A binder for this site must satisfy a chemically mixed surface, largely helical, where acidic and basic side chains lie among amides and small hydrophobic patches. Burying a polar group costs it its water, so each contact has to repay that loss. The target is a PadR N-terminal domain-containing transcription regulator from Bradyrhizobium, and the binder is an antibody Fv. All structures and binding effects here are predicted rather than measured.

Target sequence: MPEPRLTSQGMRVLNAFIEAGHVELSGADISERTGMLSGTLYPILIRFREAGWLKDRWEDDSPIELGRPKKRFYRLTPSGQRAFERGQEKAMSGAIAWAR

Starting design: VH: DVQLQESGPSLVKPSQTLSLTCSVTGDSITRSYWSWIRKFPGNRLEYMGFVSPYGTTRYNPSLKSRISITRDTSKNQYYLDLNSVTTEDTATYYCANTVRGYWGQGTLVTVSA VL: DIVLTQSPATLSVTPGNSVSLSCRASQSDASFVHWYQQKSHESPRLLIKYDTERLSGIPSRFSGSGSGTDFTLSINSVETEDFGMYFCQQNFLYPYTFGGGTKLEIK

Co-folded model of the target and the binder:
């Protein structure tokens, strides 16, 4: 499966996990940290999950205990961290002169 | 050819603030993560924290209330402030970009009355 | 915190012989390690990233392997310039941690 294109928006998504201290983040947490709306954010999350750069899970607690629907949480994988690092190296070297 | 150079005092008295500067040449500090790491006598290394490309920081919990990392993008420098030092803070302090493997030469800071 | 335990603490070797340095993580969640060399009066030098990825300019006698909690740095045919300290490091789980080091010295 081809790896997704790593844009500046994708870099910001992966960076959110680094800045949070490598903890799990919900889609809402990522939206808040990146300033991205759901229409832009969720296609990126789907592509990164499919690439194995993020791993997701549902909340453990039931909706009854939560008083709301379960949230989906995401976590950065080792391959995702490696991908982020390669993106930074390309940006520093000028190999990615333009990324959206 | 990214180069990092630490500068600051080599001797600090207990209870004072240890302040160090890292000067970076060959790259913009806004494009990567920049770290402070220290090596204690006896060869133990401790990762202290980083400043992100966006200016945000993350600190080792062991230093949480004492550490501050800041940057000045116009000077291409970033800084370490470590408050309320004790003799236990005597170490060689390095600034580093660990992603790329770039390290400063290190500066020995001794905390002594 | 992830503890990285390096063994042996000191390794004496005659140049020309091969050695293996061990790094064991306290949890499999560490996923990978990076390897540094530090000679006297020098800064740490990054040798290998992500268990096996040798950096440009690092001699091919250095190689890394590992899985789970067990990671190894191998040096084939140790040369006199290889003596010094070797550290493993993890930066996947916060706080980032280093191993205690292995001193490689002349026998």
């Amino acid at each position: 499966m081809p790896e997704p294109r790593l844009t500046s928006q994708g870099m910001r998504v992966l960076n959110a996990f680094i800045e949070a201290g490598h903890v799990e983040l919900s889609g809402a947490d990522i939206s808040e940290r990146t300033g991205m709306l759901s229409g832009t954010l969720y296609p990126i999350l789907i592509r990164f999950r499919e690439a194995g750069w993020l791993k997701d899970r549902w909340e453990d607690d039931s909706p009854i205990e939560l008083g709301r629907p379960k949230k989906r949480f995401y976590r950065l994988t080792p391959s995702g961290q490696r991908a982020f690092e390669r993106g930074q190296e390309k940006a520093m070297s000028g190999a990615i002169a333009w990324a959206r | 050819d990214v180069q990092l150079q630490e500068s600051g005092p080599s001797l600090v008295k207990p209870s004072q603030t240890l302040s160090l500067t890292c000067s970076v040449t060959g790259d913009s500090i806004t494009r990567s993560y920049w770290s402070w790491i220290r090596k204690f006598p006896g060869n133990r290394l401790e990762y202290m924290g980083f400043v992100s490309p966006y200016g945000t920081t993350r600190y080792n919990p062991s230093l949480k209330s004492r550490i501050s990392i800041t940057r000045d993008t116009s000077k291409n420098q970033y800084y370490l402030d470590l408050n309320s030092v004790t003799t236990e803070d005597t170490a060689t302090y390095y600034c580093a970009n660990t992603v790329r493997g770039y390290w400063g030469q290190g500066t020995l800071v001794t905390v002594s009355a | 915190d992830i503890v990285l335990t390096q063994s042996p603490a000191t390794l004496s070797v005659t140049p020309g012989n091969s050695v293996s340095l061990s790094c064991r993580a306290s949890q499999s969640d560490a996923s990978f390690v990076h390897w540094y060399q530090q000679k006297s009066h020098e800064s740490p030098r990054l040798l290998i990233k992500y268990d096996t990825e040798r950096l440009s300019g690092i001699p091919s006698r250095f190689s890394g392997s590992g899985s789970g909690t067990d990671f190894t740095l191998s040096i084939n045919s140790v040369e006199t310039e290889d003596f010094g300290m070797y550290f493993c490091q993890q930066n996947f789980l916060y706080p980032y941690t280093f191993g205690g080091g292995t001193k490689l010295e002349i026998k």

Numbering is sequential along each chain. Each design is built on and compared with the incumbent, the best so far, which is initially the starting design.

Problem. Are heavy-chain Tyr54→Arg and light-chain Tyr50→Met together expected to increase affinity for the target?

Solution. No; a large decrease is expected, and the design has no reliable pose. In the incumbent, heavy-chain Tyr54 rests against target Asn15, while light-chain Tyr50 lies across target Arg82 and Glu85 and hydrogen-bonds to the latter. Methionine cannot replace that hydroxyl, but this pair alone does not show which mutation is responsible.

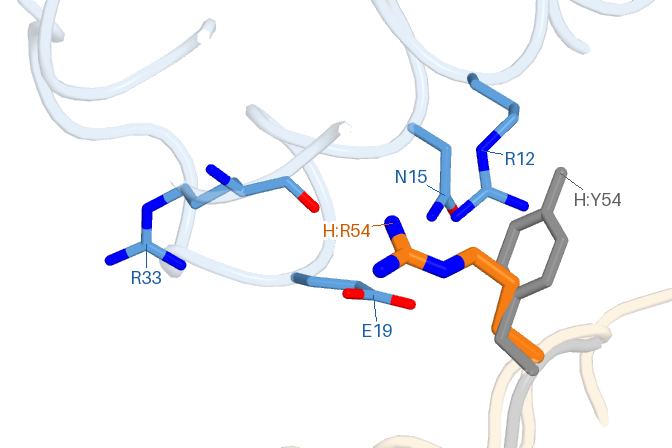
Heavy-chain Tyr54→Arg laid onto the earlier pose near target Arg12, Asn15, Glu19 and Arg33, with the old side chain gray, the new one orange and target residues blue. Throughout, dashed lines are the polar contacts of just the one model drawn; the text counts only contacts that most of the models share.

Problem. Is light-chain Asn91→Thr predicted to hurt binding?

Solution. Yes, severely, and no pose can be assigned with confidence. Light-chain Asn91 hydrogen-bonds to target Gln81 through both backbone and side chain. Threonine is also polar, but its branch next to the backbone may fit this spot poorly.

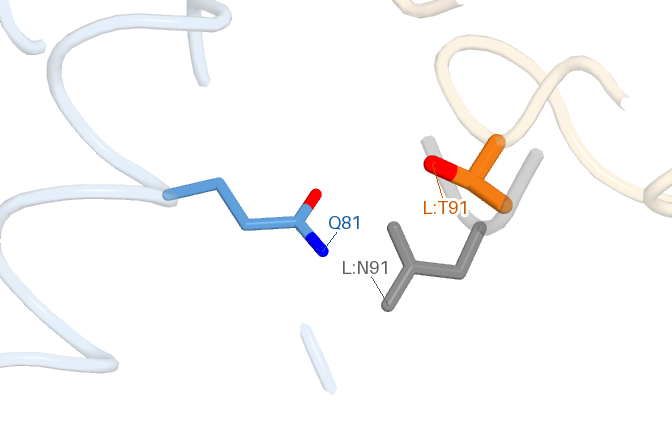
Light-chain Asn91→Thr beside target Gln81.

Problem. Would the light-chain Ala30→Glu design be expected to bind less well than the incumbent?

Solution. No; much better binding is predicted. Alanine makes no lasting contact, whereas glutamate forms a salt bridge with target Lys55 and packs against target Arg75 and Pro78. Neighbouring light-chain Asp29 also pairs with target Arg75, although light-chain Lys49 loses its bridge to target Glu89. Reaching this basic patch with a carboxylate probably explains the gain. This design becomes the incumbent.

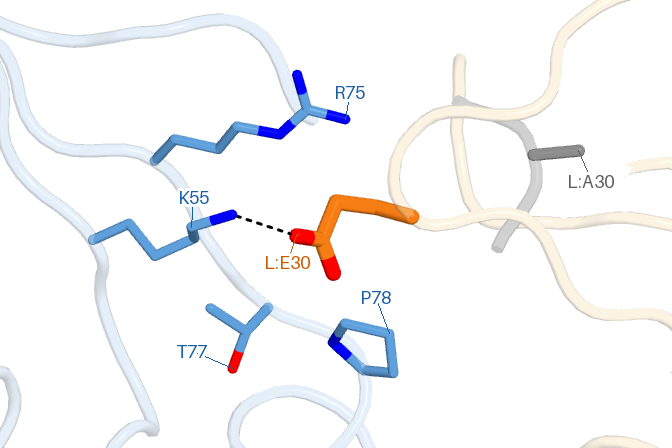
Light-chain Ala30→Glu near target Lys55, Arg75 and Pro78, with the old binder laid onto the new pose.

Problem. Are heavy-chain Tyr33→Ser and light-chain Phe32→Trp expected to increase affinity?

Solution. No; a steep decrease is expected, with no dependable pose. Heavy-chain Tyr33 hydrogen-bonds to target Asn15 and covers target Ile18 and Phe84, a span serine is too short for. Tryptophan meanwhile adds bulk where light-chain Phe32 meets target Pro78. Either a cavity or crowding could be the cause.

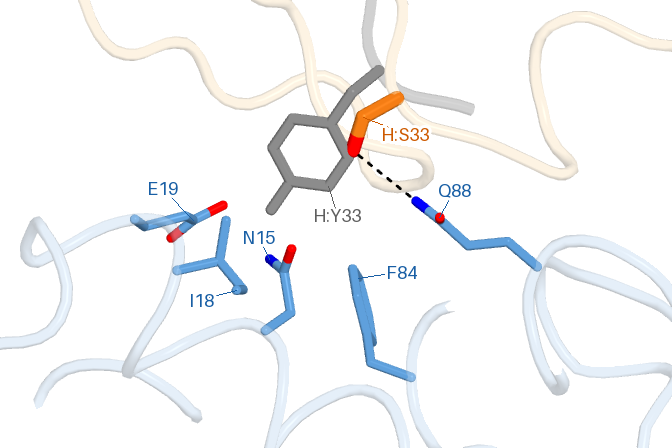
Heavy-chain Tyr33→Ser near target Asn15, Ile18 and Phe84.

Problem. Do heavy-chain Tyr54→Ser and light-chain Tyr96→Leu hurt predicted binding?

Solution. Yes, they are predicted to hurt it. Heavy-chain position 54 trades packing on target Arg12 and Asn15 for a hydrogen bond to target Glu19, while heavy-chain Thr56 loses its own bond to that glutamate. Light-chain Tyr96 both packs against and hydrogen-bonds to target His22, and leucine keeps neither contact. Abandoning the histidine is a plausible cost, though it is not isolated.

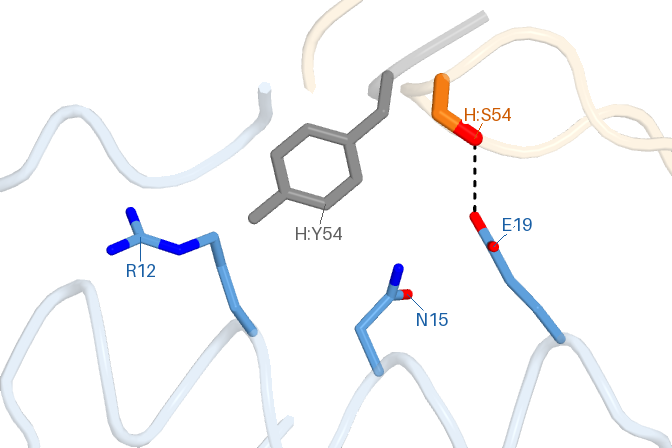
Heavy-chain Tyr54→Ser near target Arg12, Asn15 and Glu19.

Problem. Would weaker binding be expected with heavy-chain Tyr33→Asn and light-chain Lys49→Arg?

Solution. Yes, far weaker binding is predicted, and the pose is unresolved. Arginine retains the charge that light-chain Lys49 offers target Glu85. Asparagine can hydrogen-bond but has no ring to cover target Ile18 and Phe84. Both designs lacking heavy-chain Tyr33 fare badly, suggesting that the ring matters, although each carries another mutation.

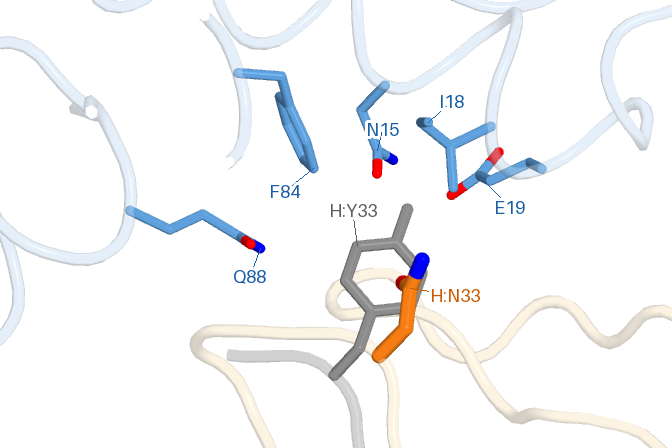
Heavy-chain Tyr33→Asn near target Asn15, Ile18 and Phe84.

Problem. Is light-chain Glu30→Phe expected to increase affinity?

Solution. No; a large decrease is expected. Phenylalanine finds no stable contact, and the salt bridges from light-chain Glu30 to target Lys55 and from light-chain Asp29 to target Arg75 disappear. New contacts by light-chain Phe92 do not compensate. With alanine and phenylalanine both inferior, charge appears to matter more than bulk at position 30.

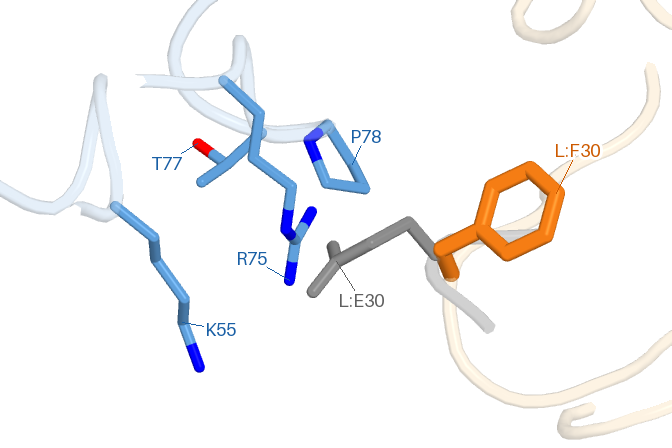
Light-chain Glu30→Phe near target Lys55, Arg75 and Pro78.

Problem. Are heavy-chain Thr56→Val and light-chain Phe32→Ala predicted to hurt binding?

Solution. No, they are predicted to help. Valine gives up threonine's hydrogen bond to target Glu19 but still packs there, and alanine loses the ring's contact with target Pro78. Elsewhere, light-chain Glu30 gains a salt bridge to target Arg75, and light-chain Tyr50 bonds to the backbone of target Arg82. Removing bulk may let these neighbours settle, but neither mutation can claim the credit alone. Both enter the new incumbent.

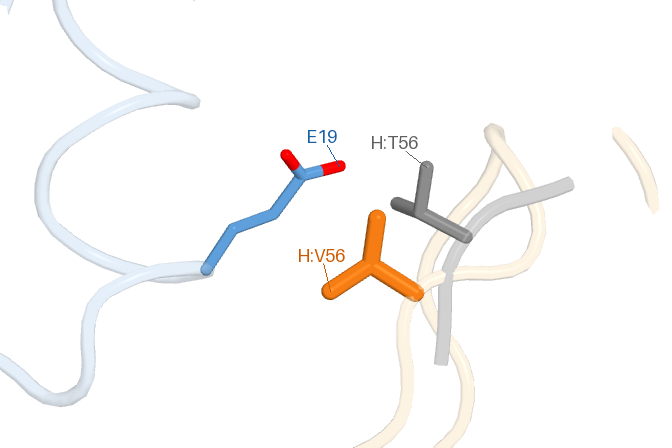
Heavy-chain Thr56→Val beside target Glu19.

Problem. Would the design with light-chain Asp29→Ile and Asn91→Ser be expected to bind less well?

Solution. No; better binding is predicted. Serine keeps the backbone and side-chain hydrogen bonds to target Gln81, consistent with threonine's extra methyl being the earlier obstacle. Light-chain Asp29 has no persistent contact in the incumbent, and isoleucine only grazes target Pro78. Light-chain Ala32 now packs on that proline, but other contacts come and go, leaving the gain without a clear cause. Both mutations carry forward.

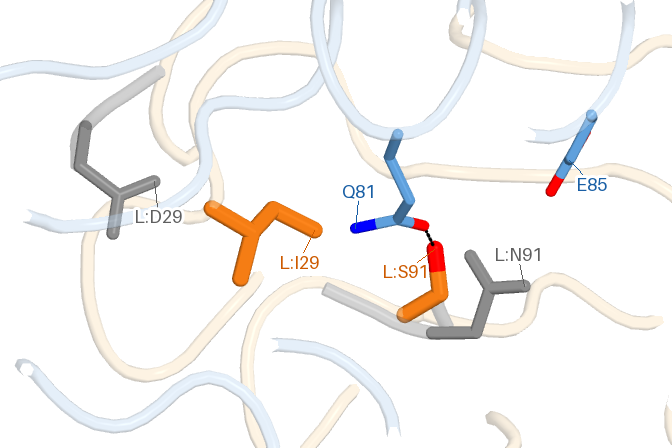
Light-chain Asn91→Ser and Asp29→Ile, with target Gln81 and Glu85.

Problem. Are heavy-chain Asp27→Ile and light-chain Tyr50→Asp expected to increase affinity?

Solution. No; a sharp decrease is expected, without a credible pose. Heavy-chain Asp27 touches only target Met92. Light-chain Tyr50 now packs against target Pro78, Gln81, Arg82 and Glu85, hydrogen-bonding to Gln81 and Glu85. Aspartate would shrink that footprint and put negative charge near the glutamate, making it the likelier cause.

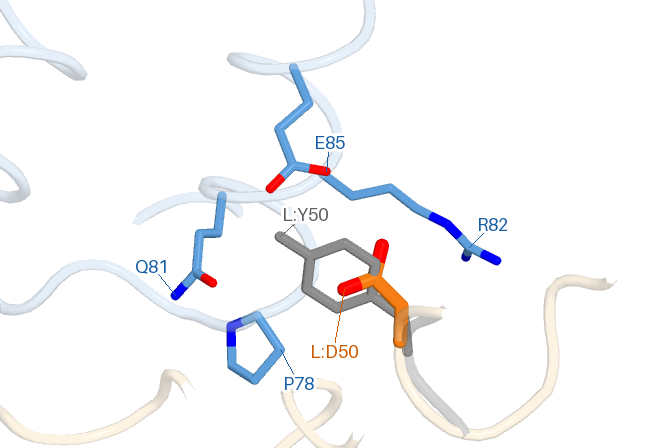
Light-chain Tyr50→Asp laid onto the earlier pose near target Pro78, Gln81, Arg82 and Glu85.

Problem. Do heavy-chain Tyr54→Arg and Arg58→Glu hurt predicted binding?

Solution. No, predicted binding is essentially unchanged. Arginine at 54 leaves target Arg12 and Asn15 to form a salt bridge with target Glu19 and touch target Ala99. Glutamate at 58 removes a like-charge approach to target Arg33 but forfeits hydrogen bonds to the backbone of target Glu19 and Ala20. These effects may cancel, and the incumbent stays. Tolerating arginine at 54 here shifts suspicion for the first design toward light-chain Tyr50→Met.

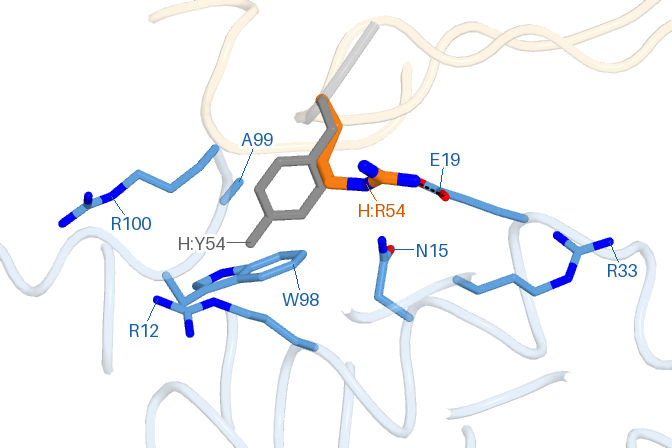
Heavy-chain Tyr54→Arg near target Arg12, Asn15, Glu19 and Ala99.

Problem. Would weaker binding be expected with heavy-chain Asp27→Tyr and light-chain Ser31→Glu?

Solution. No, comparable binding is predicted. Tyrosine touches target Met92 as aspartate does. The new glutamate packs on target Pro78, which serine only brushes, but light-chain Glu30 loses its salt bridge to target Lys55. Another acid in this loop seems to bring no net benefit, and neither mutation is kept.

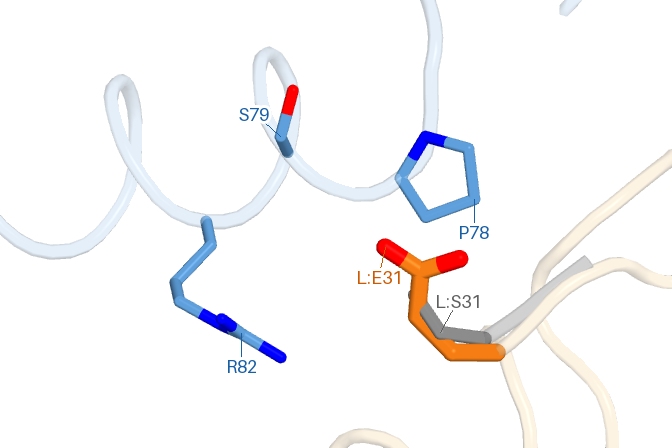
Light-chain Ser31→Glu near target Pro78, Ser79 and Arg82.

Problem. Are heavy-chain Arg100→Lys and light-chain Tyr50→Gln expected to increase affinity?

Solution. No; a large decrease is expected, and no pose is trustworthy. Heavy-chain Arg100 packs on target Met92, and lysine preserves its charge and much of its length. Glutamine offers hydrogen bonds but lacks the broad ring that light-chain Tyr50 lays against the target helix, probably the greater loss.

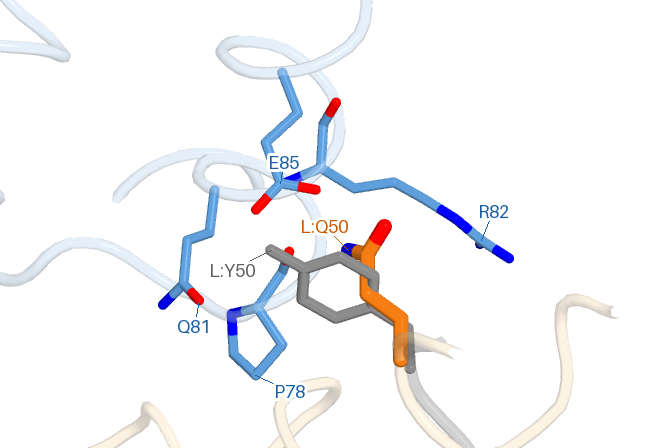
Light-chain Tyr50→Gln laid onto the earlier pose near target Pro78, Gln81, Arg82 and Glu85.

Problem. Are heavy-chain Arg100→Ser and light-chain Tyr50→Asn predicted to hurt binding?

Solution. Yes, greatly, again with no reliable pose. Serine may fall short of target Met92, and asparagine is unlikely to span target Pro78 to Glu85. Every replacement of light-chain Tyr50, whether hydrophobic, acidic or amide, accompanies a large predicted loss. None is tested alone, however, so heavy-chain Arg100 may matter too.

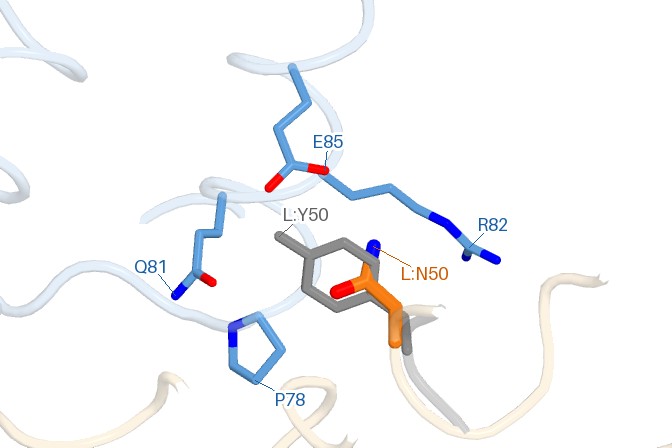
Light-chain Tyr50→Asn laid onto the earlier pose near target Pro78, Gln81, Arg82 and Glu85.

Problem. Would the design with heavy-chain Tyr54→Gln and light-chain Tyr94→Ser be expected to bind less well?

Solution. No, similar binding is predicted, so the incumbent remains. Glutamine exchanges packing on target Arg12 and Asn15 for a hydrogen bond to target Glu19 and contact with target Ala99. Serine retains both the packing and the backbone-to-backbone hydrogen bond with target Gly21, which presumably makes that ring dispensable.

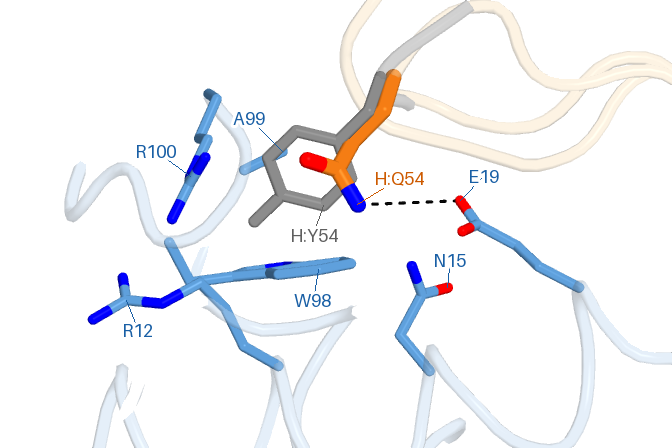
Heavy-chain Tyr54→Gln near target Arg12, Asn15, Glu19 and Ala99.

Problem. Are heavy-chain Arg31→Val and Tyr54→Glu expected to increase affinity?

Solution. No; no change is expected, and neither is kept. Valine packs on target Met92, where arginine only skims the surface. Glutamate touches target Ala99 but sits near the like charge of target Glu19. Accepting either charge suggests that heavy-chain position 54 has room to adjust.

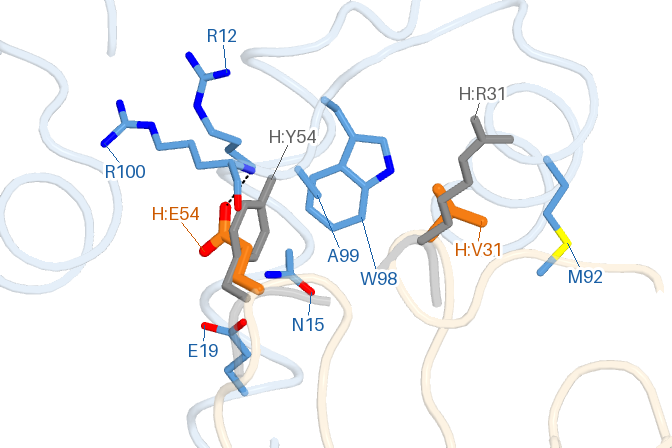
Heavy-chain Tyr54→Glu and Arg31→Val near target Glu19, Met92 and Ala99.

Problem. Do heavy-chain Tyr54→Asn and Val99→Ile hurt predicted binding?

Solution. No, predicted binding is about the same, and the incumbent stands. Asparagine replaces the tyrosine's packing with hydrogen bonds to target Glu19 and the backbone of target Arg100. Isoleucine rests on target Glu85 just as valine does. The new bonds may merely offset the lost packing and displaced water.

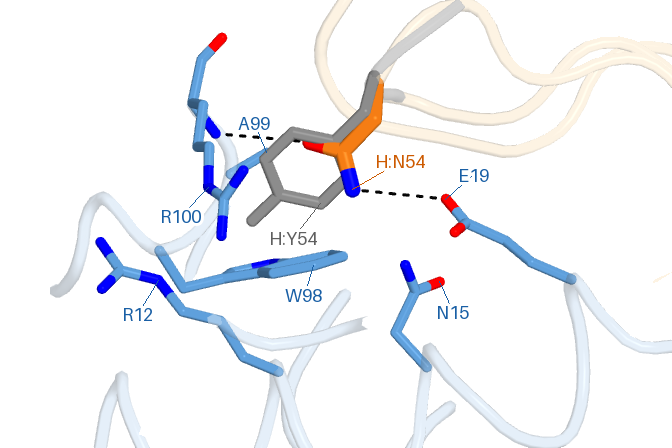
Heavy-chain Tyr54→Asn near target Arg12, Asn15, Glu19 and Arg100.

Problem. Would weaker binding be expected with heavy-chain Arg31→Val alone?

Solution. No, comparable binding is predicted, and the mutation is not adopted. Arginine lightly brushes target Gln88, Ala91, Met92 and Trp98, while valine here just reaches Gln88. Neither appears to contribute much.

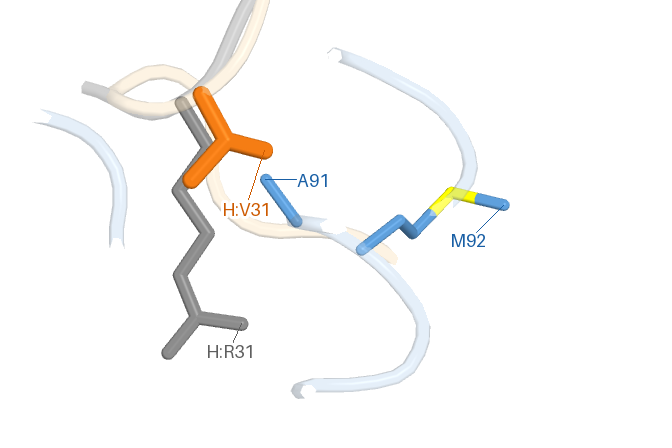
Heavy-chain Arg31→Val near target Ala91 and Met92.

The best design overall carries heavy-chain Thr56→Val and light-chain Asp29→Ile, Ala30→Glu, Phe32→Ala and Asn91→Ser. It is predicted to bind far better than the starting design, with a confidently modelled interface.

Final design: VH: DVQLQESGPSLVKPSQTLSLTCSVTGDSITRSYWSWIRKFPGNRLEYMGFVSPYGVTRYNPSLKSRISITRDTSKNQYYLDLNSVTTEDTATYYCANTVRGYWGQGTLVTVSA VL: DIVLTQSPATLSVTPGNSVSLSCRASQSIESAVHWYQQKSHESPRLLIKYDTERLSGIPSRFSGSGSGTDFTLSINSVETEDFGMYFCQQSFLYPYTFGGGTKLEIK

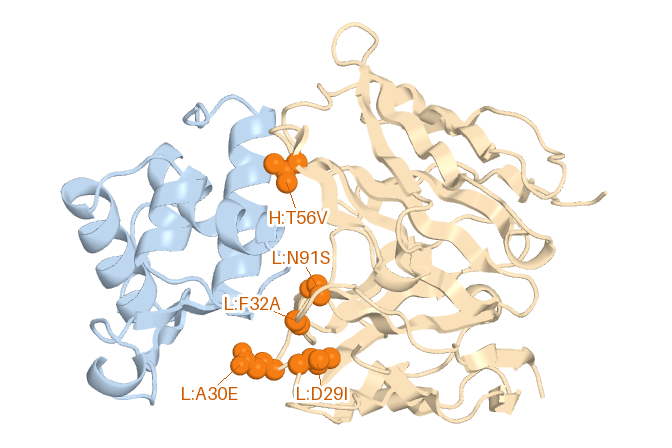
The final complex, with the target pale blue, the binder pale orange and side chains that differ from the start shown as orange spheres.

The predictions most clearly favor an acid at light-chain position 30, facing target Lys55 and Arg75. They also favor keeping tyrosine at light-chain 50 along the target helix from Pro78 to Glu85, at heavy-chain 33 over target Asn15, Ile18 and Phe84, and more tentatively at light-chain 96 against target His22, although all this evidence comes from paired mutations. Light-chain 91 suits an unbranched serine or asparagine that bonds to target Gln81. Alanine at light-chain 32, valine at heavy-chain 56 and isoleucine at light-chain 29 are favored in the combinations tested.

Heavy-chain 31 and 54 and light-chain 94 appear permissive, and new polar contacts from heavy-chain 54 to target Glu19 bring no predicted net gain. The predictions argue against replacing the acid at light-chain 30 with a hydrophobic residue, placing threonine at light-chain 91, or trading the three tyrosines for side chains without a ring.